Substitutions in a minibinder against a dehydrogenase

The target was a dehydrogenase, or possibly one domain of it. Its site was a helical surface on which alanine, valine and methionine side chains lay among polar residues and several arginines.

Target sequence: MAFFSRLRAQRAATRELGEGVWRRAHDRFERSLDRVFQVVEGISDDQVYNQLVKEANEMADLLPTVRQLCCTAHQLTPSNDEHIPQSTAGVHRSLTKSANDLATTAQVIAMMRMQAEAGENIDIESVRHRAQLVKEDVGRAAQLLTENE

The starting design, an 81-residue minibinder: SNLSPDEEREYQRKVPIVKPKIVDLVMELFKEKGKETTREDAEKIADVVIKFANIDDLYDFPEDELKELLSNILDPDEKMQ

Predicted complex (target, then binder):
């Protein structure tokens, strides 16, 4: 049996997510996560790389949860346009915030790479803090969605 | 993941608009904190920010939100003390 292509997996997720705000929230998180891995790939110091790959993988482990939250939210309050359903607006806000915090994390790592190339000391605790914010945002979205079910 | 020709055109249009705004804000942030920088160094920072961001977000942000983003990127631990 041939592997399913990544394109087939994306098309299946798109059907489950609709073509509105829930699909966009999911895709924004996924895109931000891709940026985190893109920036980590460029790290030349093996010890820093290994620590940041660990953080990136922990954030990546959230993607199935984010997808499920978007799917469930789409089932409860379907969206196929740009209107954010009122009853799940808090869920959408928390999911969007999680993607923004993830994008900020990628930017913090990018600045750290630039500082390291200039010979400055690096403190990865800032990255860990940003990763914790992402986890908290996803958890809040999950809590809010449970309150709507 | 690849930009369409229309998306690439919008990216190329937006970068020259966004980049000077980011450079000016970086210079302002360094000045506010009493740190020295050059415009050349601020341009290097702006290039990195643009490379690893969604250009539409940078383009659409109100200036105060963009400045807050840049502050968090440039000094990620300061506001946690």
């Amino acid at each position: 049996m041939a592997f399913f292509s990544r394109l087939r997996a994306q098309r299946a997720a798109t059907r489950e997510l609709g073509e509105g705000v829930w699909r966009r929230a999911h895709d924004r998180f996924e895109r931000s996560l891709d940026r985190v891995f893109q920036v980590v790939e460029g790290i030349s110091d093996d010890q820093v790389y290994n620590q940041l790959v660990k953080e990136a993988n922990e954030m990546a482990d959230l993607l199935p949860t984010v997808r499920q939250l978007c799917c469930t939210a789409h089932q409860l309050t379907p969206s196929n346009d740009e209107h954010i359903p009122q009853s799940t607006a808090g869920v959408h806000r928390s999911l969007t915030k999680s993607a923004n915090d993830l994008a900020t994390t990628a930017q913090v790592i990018a600045m750290m790479r630039m500082q390291a190339e200039a010979g400055e000391n690096i403190d990865i605790e800032s990255v860990r803090h940003r990763a914790q914010l992402v986890k908290e945002d996803v958890g809040r979205a999950a809590q809010l969605l449970t309150e709507n079910e | 993941s690849n930009l369409s020709p229309d998306e690439e055109r919008e990216y190329q249009r937006k970068v020259p608009i966004v980049k000077p705004k980011i450079v000016d804000l970086v210079m302002e942030l360094f000045k506010e904190k009493g740190k020295e920088t050059t415009r050349e160094d601020a341009e290097k920072i702006a290039d990195v920010v643009i490379k690893f961001a969604n250009i539409d977000d940078l383009y659409d942000f109100p200036e105060d939100e963009l400045k807050e983003l840049l502050s968090n990127i440039l000094d990620p631990d300061e506001k946690m003390q």

All structures and binding outcomes here were computed, not measured. Each variant carried several binder substitutions and was made from, and compared with, the baseline, meaning the best design so far.

Swapping in Phe52His/Ile73Val gave a far weaker predicted binder. Phe52, on binder helix 2, had rested against target Gln38, Val39 and Ala110, and Ile73, on helix 4, against target Gln107 and Met111. The variant could not be placed reliably, perhaps because both helices lost hydrophobic surface.

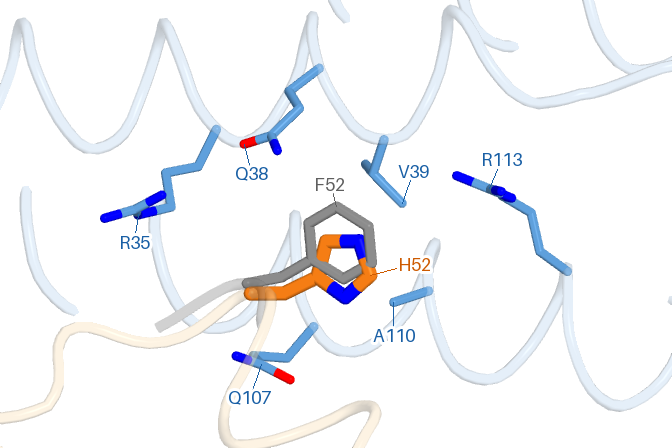
Phe52His laid onto the earlier pose near target Gln38, Val39 and Ala110, with the old side chain gray, the new one orange and target residues blue. In every panel, a dashed line is a polar contact in that particular model; a bond that most other predictions lack is treated as absent in the text.

With Asp41Ile/Pro76Asn, predicted affinity fell steeply. Asp41 on helix 2 had made no lasting contact, whereas Pro76 on helix 4 had touched target Val108 and Ser126. No dependable pose emerged to show which change mattered.

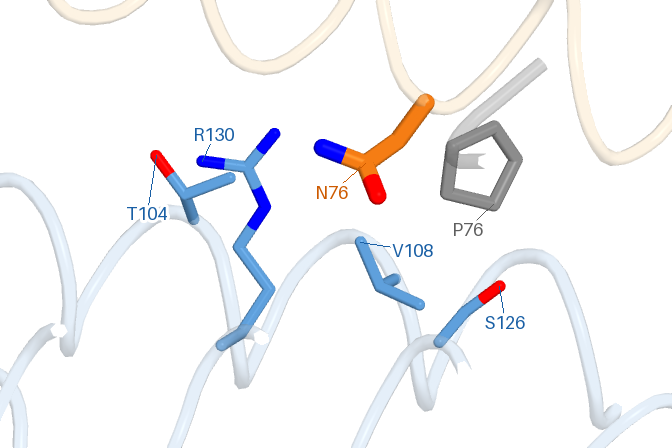
Pro76Asn beside target Val108, Ser126 and Arg130.

Against the baseline, Ile45Val/Asp57Tyr/Pro76Met/Asp77Leu was predicted to bind far more poorly. Ile45 had leaned on target Met111, Asp57 on helix 3 had paired with target Arg28, and Pro76 and Asp77 had met target Ser126. Losing the salt bridge may have hurt, but the new arrangement was uncertain.

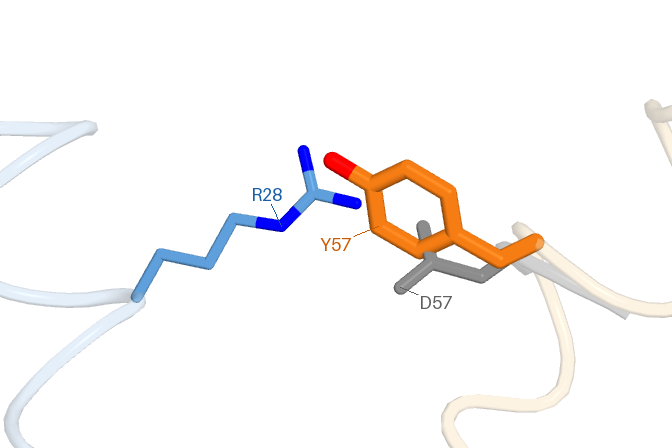
Asp57Tyr laid onto the earlier pose beside target Arg28.

Val49Leu/Asn72Tyr was modelled as a much worse binder. Val49 on helix 2 had made a backbone hydrogen bond to target Gln107, and Asn72 on helix 4 had lain against target Arg130. The larger side chains may have crowded the interface, though there was no trustworthy pose to check.

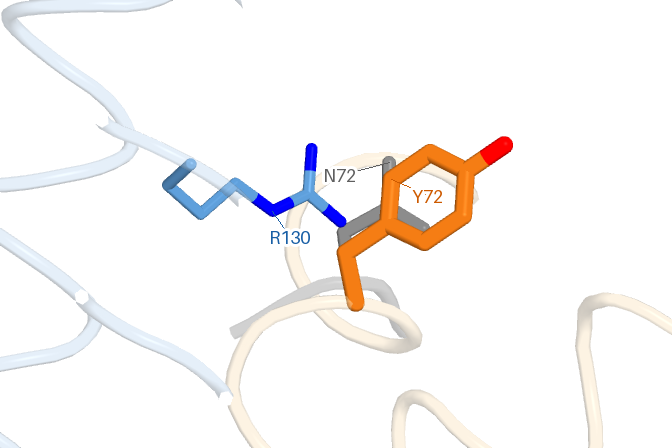
Asn72Tyr laid onto the earlier pose beside target Arg130.

The computed effect of Lys51Asn/Asn54His was strongly unfavorable. Lys51 on helix 2 had only grazed target Arg35, and Asn54, in the following loop, target Arg31 and Arg35. Such light contacts did not explain why the variant lacked a convincing pose.

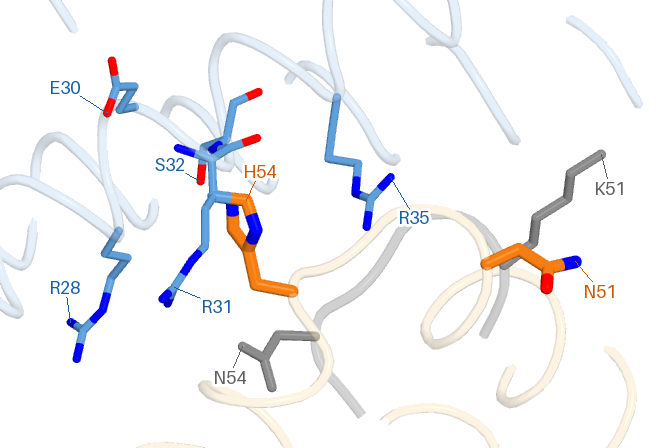
Lys51Asn/Asn54His near target Arg31 and Arg35.

Putting in Lys44Ile/Phe52Ala left predicted binding far weaker. Lys44 on helix 2 had scarcely reached target Met114, so removal of the well-packed Phe52 ring seemed the likelier cause, although the variant's placement was unresolved.

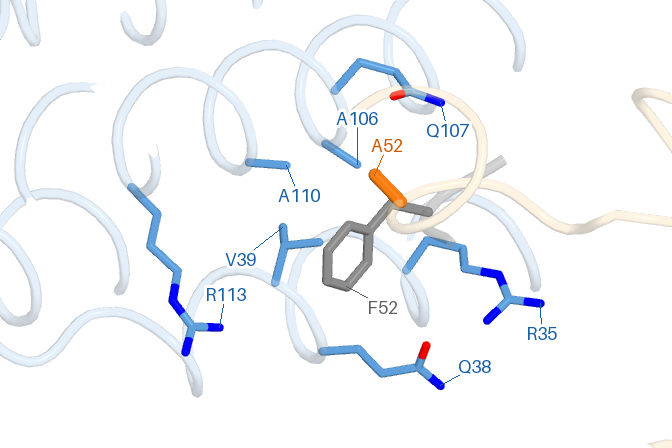
Phe52Ala facing target Gln38, Val39 and Ala110.

With Asp57Tyr/Asn72Asp, affinity was expected to drop sharply. Tyrosine removed the charge that had paired with target Arg28. Aspartate at 72 might in principle have attracted target Arg130, but no reliable complex supported that idea.

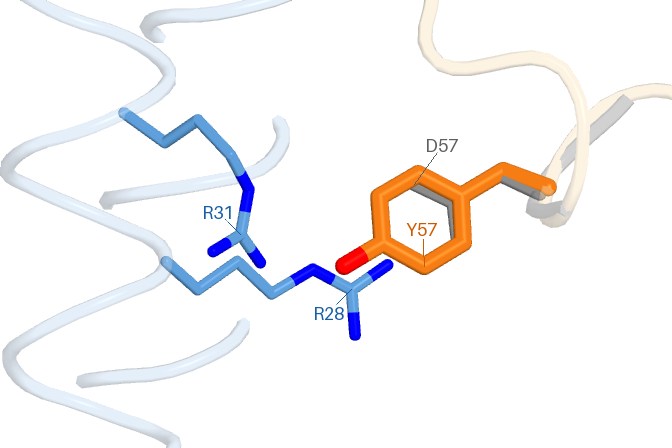
Asp57Tyr laid onto the earlier pose near target Arg28 and Arg31.

Against the baseline, Phe61Met/Pro76Glu was predicted to bind far better. Glu76 kept proline's contact with target Val108 and added a salt bridge to target Arg130. Met61, in a loop, brushed target Arg28 and Asn100, where phenylalanine had made no steady contact. The binder shifted, so that its Asp57 paired with target Arg31, while its Glu65 paired with target Arg28 and made a backbone hydrogen bond to target Asn100. Binder Val48 and Phe52 gave up some packing. Better charge matching plausibly outweighed that loss, and both substitutions were carried forward.

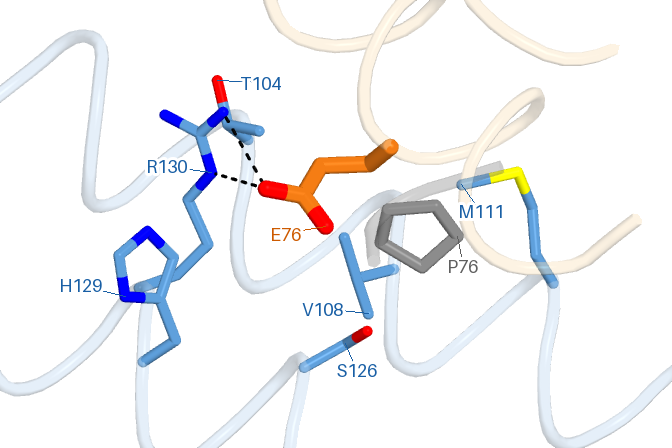
Pro76Glu beside target Val108, Ser126 and Arg130.

Val48Ala/Ala53Leu/Asn72Phe/Ile73Val was modelled as much worse than this new baseline. Val48 had touched the target lightly, loop residue Ala53 had made a backbone hydrogen bond to target Arg35, and Asn72 and Ile73 had covered target Thr104, Arg130 and Gln107. Without a credible pose, the cause stayed open.

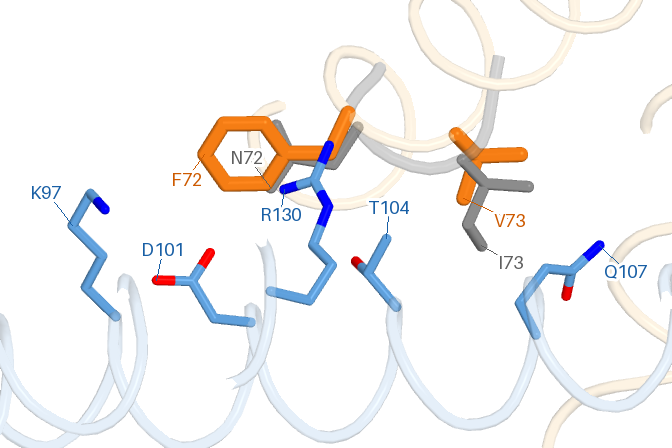
Asn72Phe/Ile73Val near target Thr104, Gln107 and Arg130.

The predicted effect of Ala53Ser/Asn54Gln/Glu76Phe/Asp77Arg was strongly unfavorable. Ser53 and Gln54 added hydrogen bonds to target Gln107 and the backbone of target Arg31, respectively, and Arg77 stayed against target Met111. Phe76 lay on target Val108, Met111 and Ser126 but could not keep the salt bridge to target Arg130, which may have been worth more than these gains.

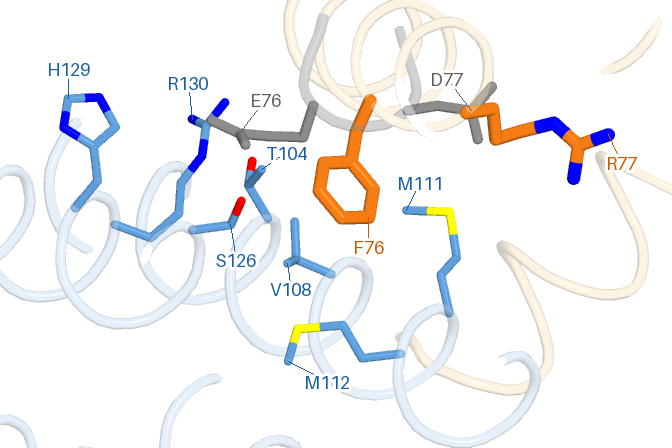
Glu76Phe/Asp77Arg near target Val108, Met111 and Arg130.

Swapping in Val49Asp/Phe52Leu/Glu65Asp/Glu76Arg gave a far weaker predicted binder. No clear pose was found. Arginine at 76 would probably repel target Arg130, but the variant also shortened the acid paired with target Arg28 and altered helix 2 beside target Gln107.

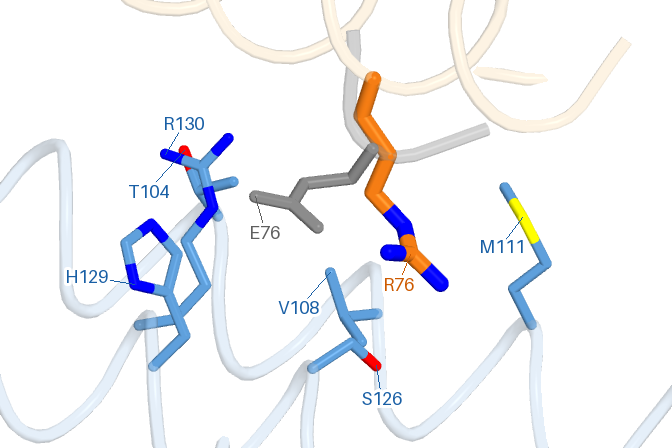
Glu76Arg near target Val108 and Arg130.

With Phe52His/Glu65Gly/Leu69His/Asp77Glu, computed affinity decreased greatly. His52 still met target Ala110, and Glu77 target Met111. On helix 4, His69 exchanged leucine's packing against target Asn100 for a hydrogen bond to target Thr104. Gly65 lost the salt bridge to target Arg28, a plausible part of the cost.

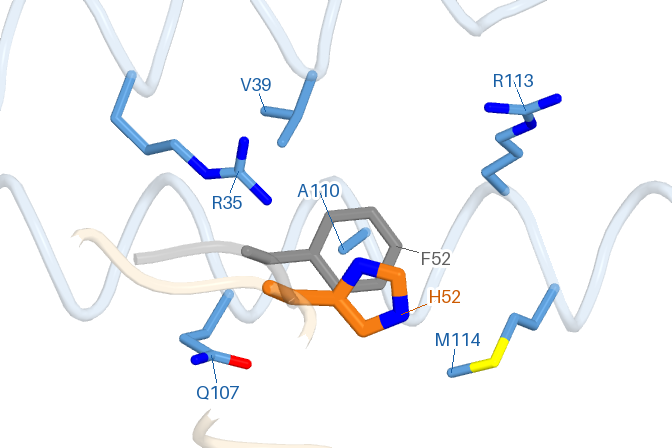
Phe52His beside target Arg35, Gln107 and Ala110.

Relative to the baseline, Val49Lys/Leu69Thr was predicted to bind much more poorly. Lys49 hydrogen-bonded to target Thr104, and Thr69 to target Asn100 in place of leucine's packing. The binder moved, and its Asp57 and Glu65 lost their salt bridges, for which the new bonds apparently did not compensate.

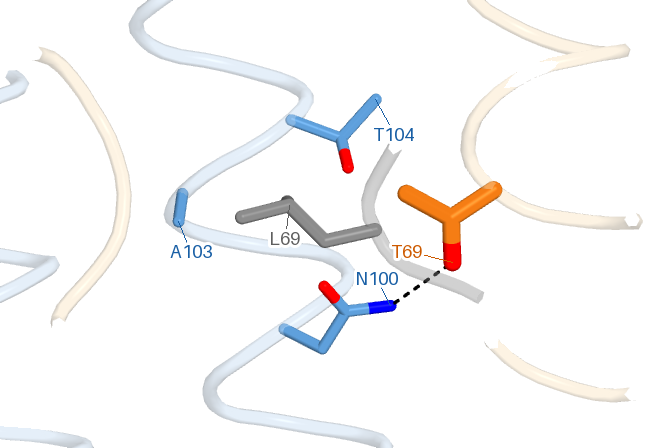
Leu69Thr beside target Asn100, Ala103 and Thr104.

Val48Phe/Ala53Gln/Asp77Leu/Met80Asn was modelled as a better binder. Where valine had hardly reached the surface, Phe48 spread across target Gln107, Ala110, Met111 and Met114. Gln53 kept its backbone bond to target Arg35 and added hydrogen bonds to target Gln107 and the backbone of target Ala103. Backbone bonding to target Gln107 passed from binder Val49 and Phe52 to Phe48. Leu77 offered target Met111 a nonpolar neighbor, while Asn80 gave up methionine's packing. Fuller coverage of the methionine patch probably helped, though no substitution was tested alone. All four entered the baseline.

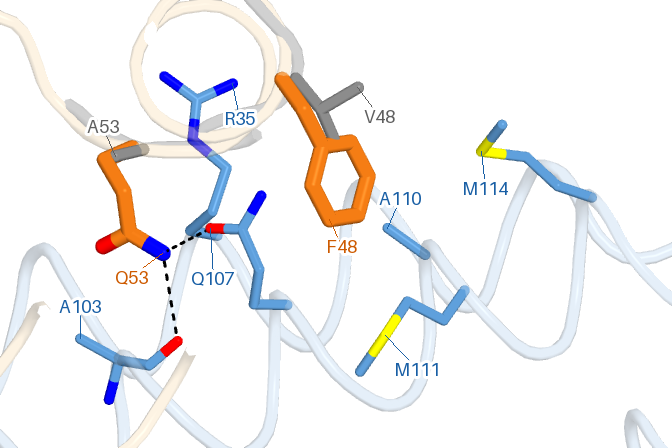
Val48Phe/Ala53Gln with target Ala103, Gln107, Met111 and Met114.

The computed effect of Asp57Glu/Leu69Tyr was strongly unfavorable. Glu57 preserved the salt bridge to target Arg31. Tyr69 reached target Gln107 with a hydrogen bond, while binder Gln53 lost its hold on that residue and on target Ala103, suggesting that the ring displaced it.

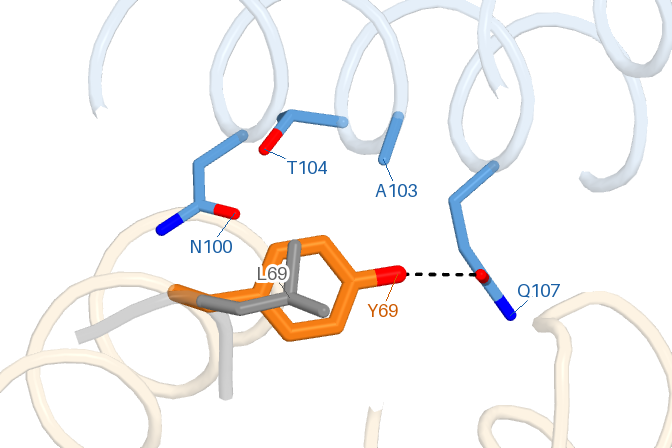
Leu69Tyr near target Ala103, Thr104 and Gln107.

Introducing Phe48Leu/Phe52Thr/Asn72Asp/Glu76Leu left predicted binding far weaker. Thr52 gained contacts with target Ala106 and Gln107, but Leu48 only skimmed the patch that phenylalanine had covered. Asp72 sat near the like-charged target Asp101, and Leu76 lost the pairing with target Arg130. Any of these last three could have contributed.

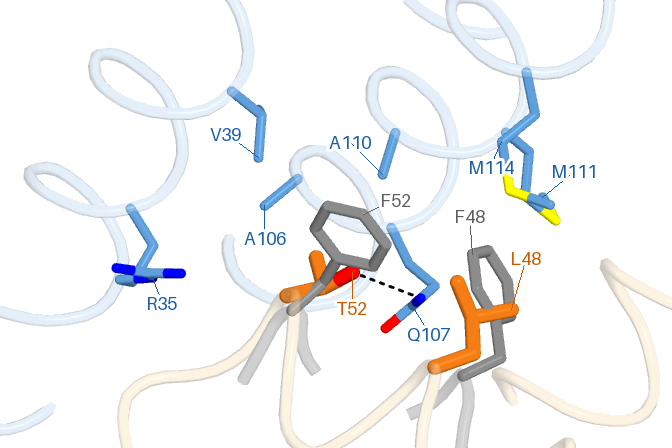
Phe48Leu/Phe52Thr facing target Gln107, Ala110, Met111 and Met114.

With Glu68Thr/Asn72Lys/Glu76Asp/Asn80His, affinity was expected to fall steeply. Binder Glu68 and Asn80 had been peripheral, whereas Asn72 and Glu76 had both met target Arg130. A lysine and a shorter acid might suit that arginine poorly, but the complex was too uncertain to tell.

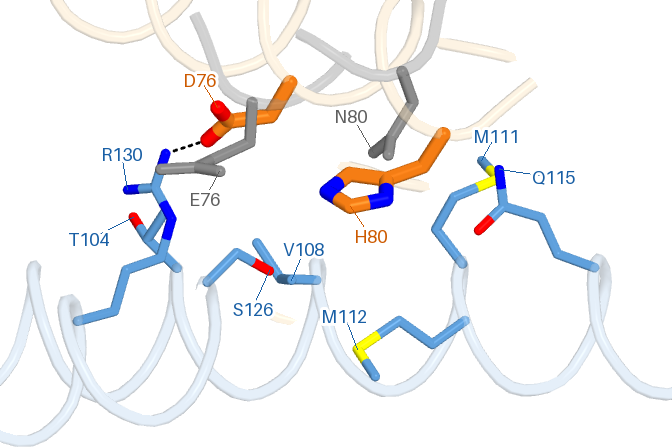
Glu76Asp/Asn80His near target Met111, Gln115 and Arg130.

Against the baseline, Phe52Glu/Ile73Ser was predicted to be a poorer binder. Glu52 stayed against target Ala110 and gained a salt bridge to target Arg35, while Ser73 replaced packing on target Gln107 with a hydrogen bond. Binder Phe48 lost its backbone bond to that glutamine, and binder Leu69 left target Ala103. The polar gains seemingly fell short of what was lost.

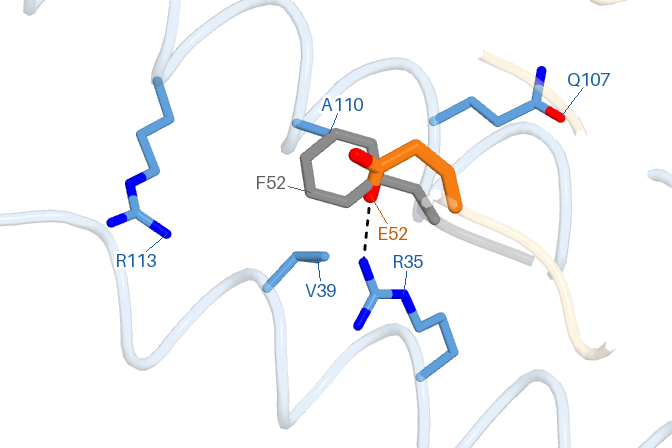
Phe52Glu beside target Arg35, Val39 and Ala110.

Val49Leu/Asn54Glu/Asp57Trp/Asn80Leu was modelled as a much worse binder. Leu49 and Leu80 settled against target Gln107 and Met111, respectively, and Glu54 took over the salt bridge to target Arg31. Trp57 lay on target Arg28 and Ala103, where binder Met61 and Gln53 lost packing, so its bulk may have disturbed its neighbors.

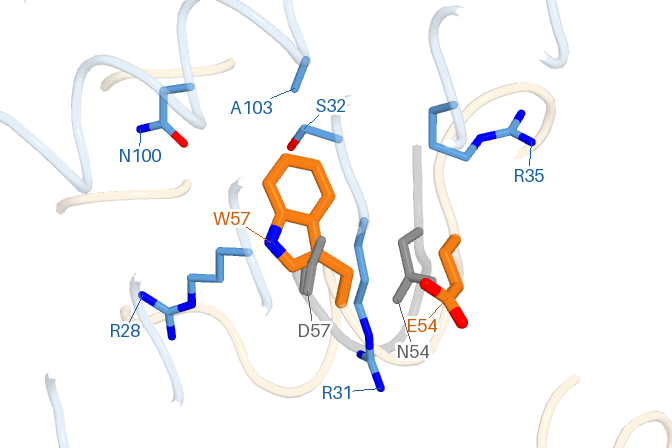
Asn54Glu/Asp57Trp near target Arg28, Arg31 and Ala103.

The best design overall carried Val48Phe/Ala53Gln/Phe61Met/Pro76Glu/Asp77Leu/Met80Asn. It was predicted to bind far better than the start, with a confidently modelled interface.

Its sequence: SNLSPDEEREYQRKVPIVKPKIVDLVMELFKEKGKETTREDAEKIADFVIKFQNIDDLYDMPEDELKELLSNILDELEKNQ

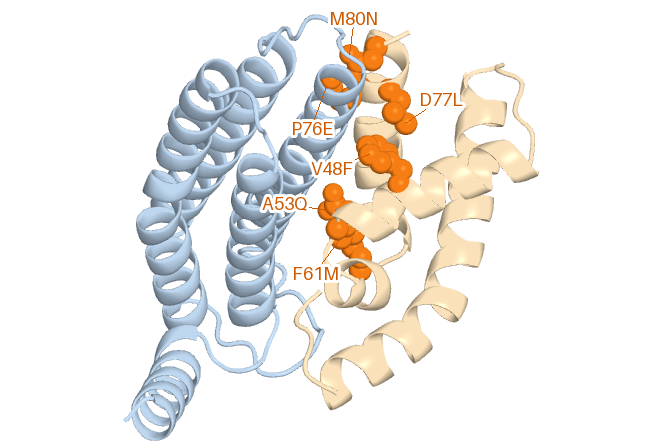
The final complex, with the target pale blue, the binder pale orange and side chains that differ from the start as orange spheres.

The predictions favored a binder that matched the target's arginines with acids: Asp57 for target Arg31, Glu65 for target Arg28 and Glu76 for target Arg130. They also favored nonpolar packing, with binder Phe48, Phe52 and Leu77 over the target's Ala110, Met111 and Met114 patch, Leu69 against target Asn100 and Ala103, Ile73 against target Gln107, and Met61 against target Arg28. Neutral amides suited binder position 53, bonding to target Ala103 and Gln107, and position 72, beside target Thr104 and Arg130.

Because substitutions always came in groups, the preference at any one position remained an inference. With that caution, the predictions argued against replacing binder Phe52, putting aromatic bulk at 57, 69 or 72, shrinking Ile73, shortening or removing the acids at 65 and 76, and gaining a hydrogen bond at the expense of existing packing or salt bridges.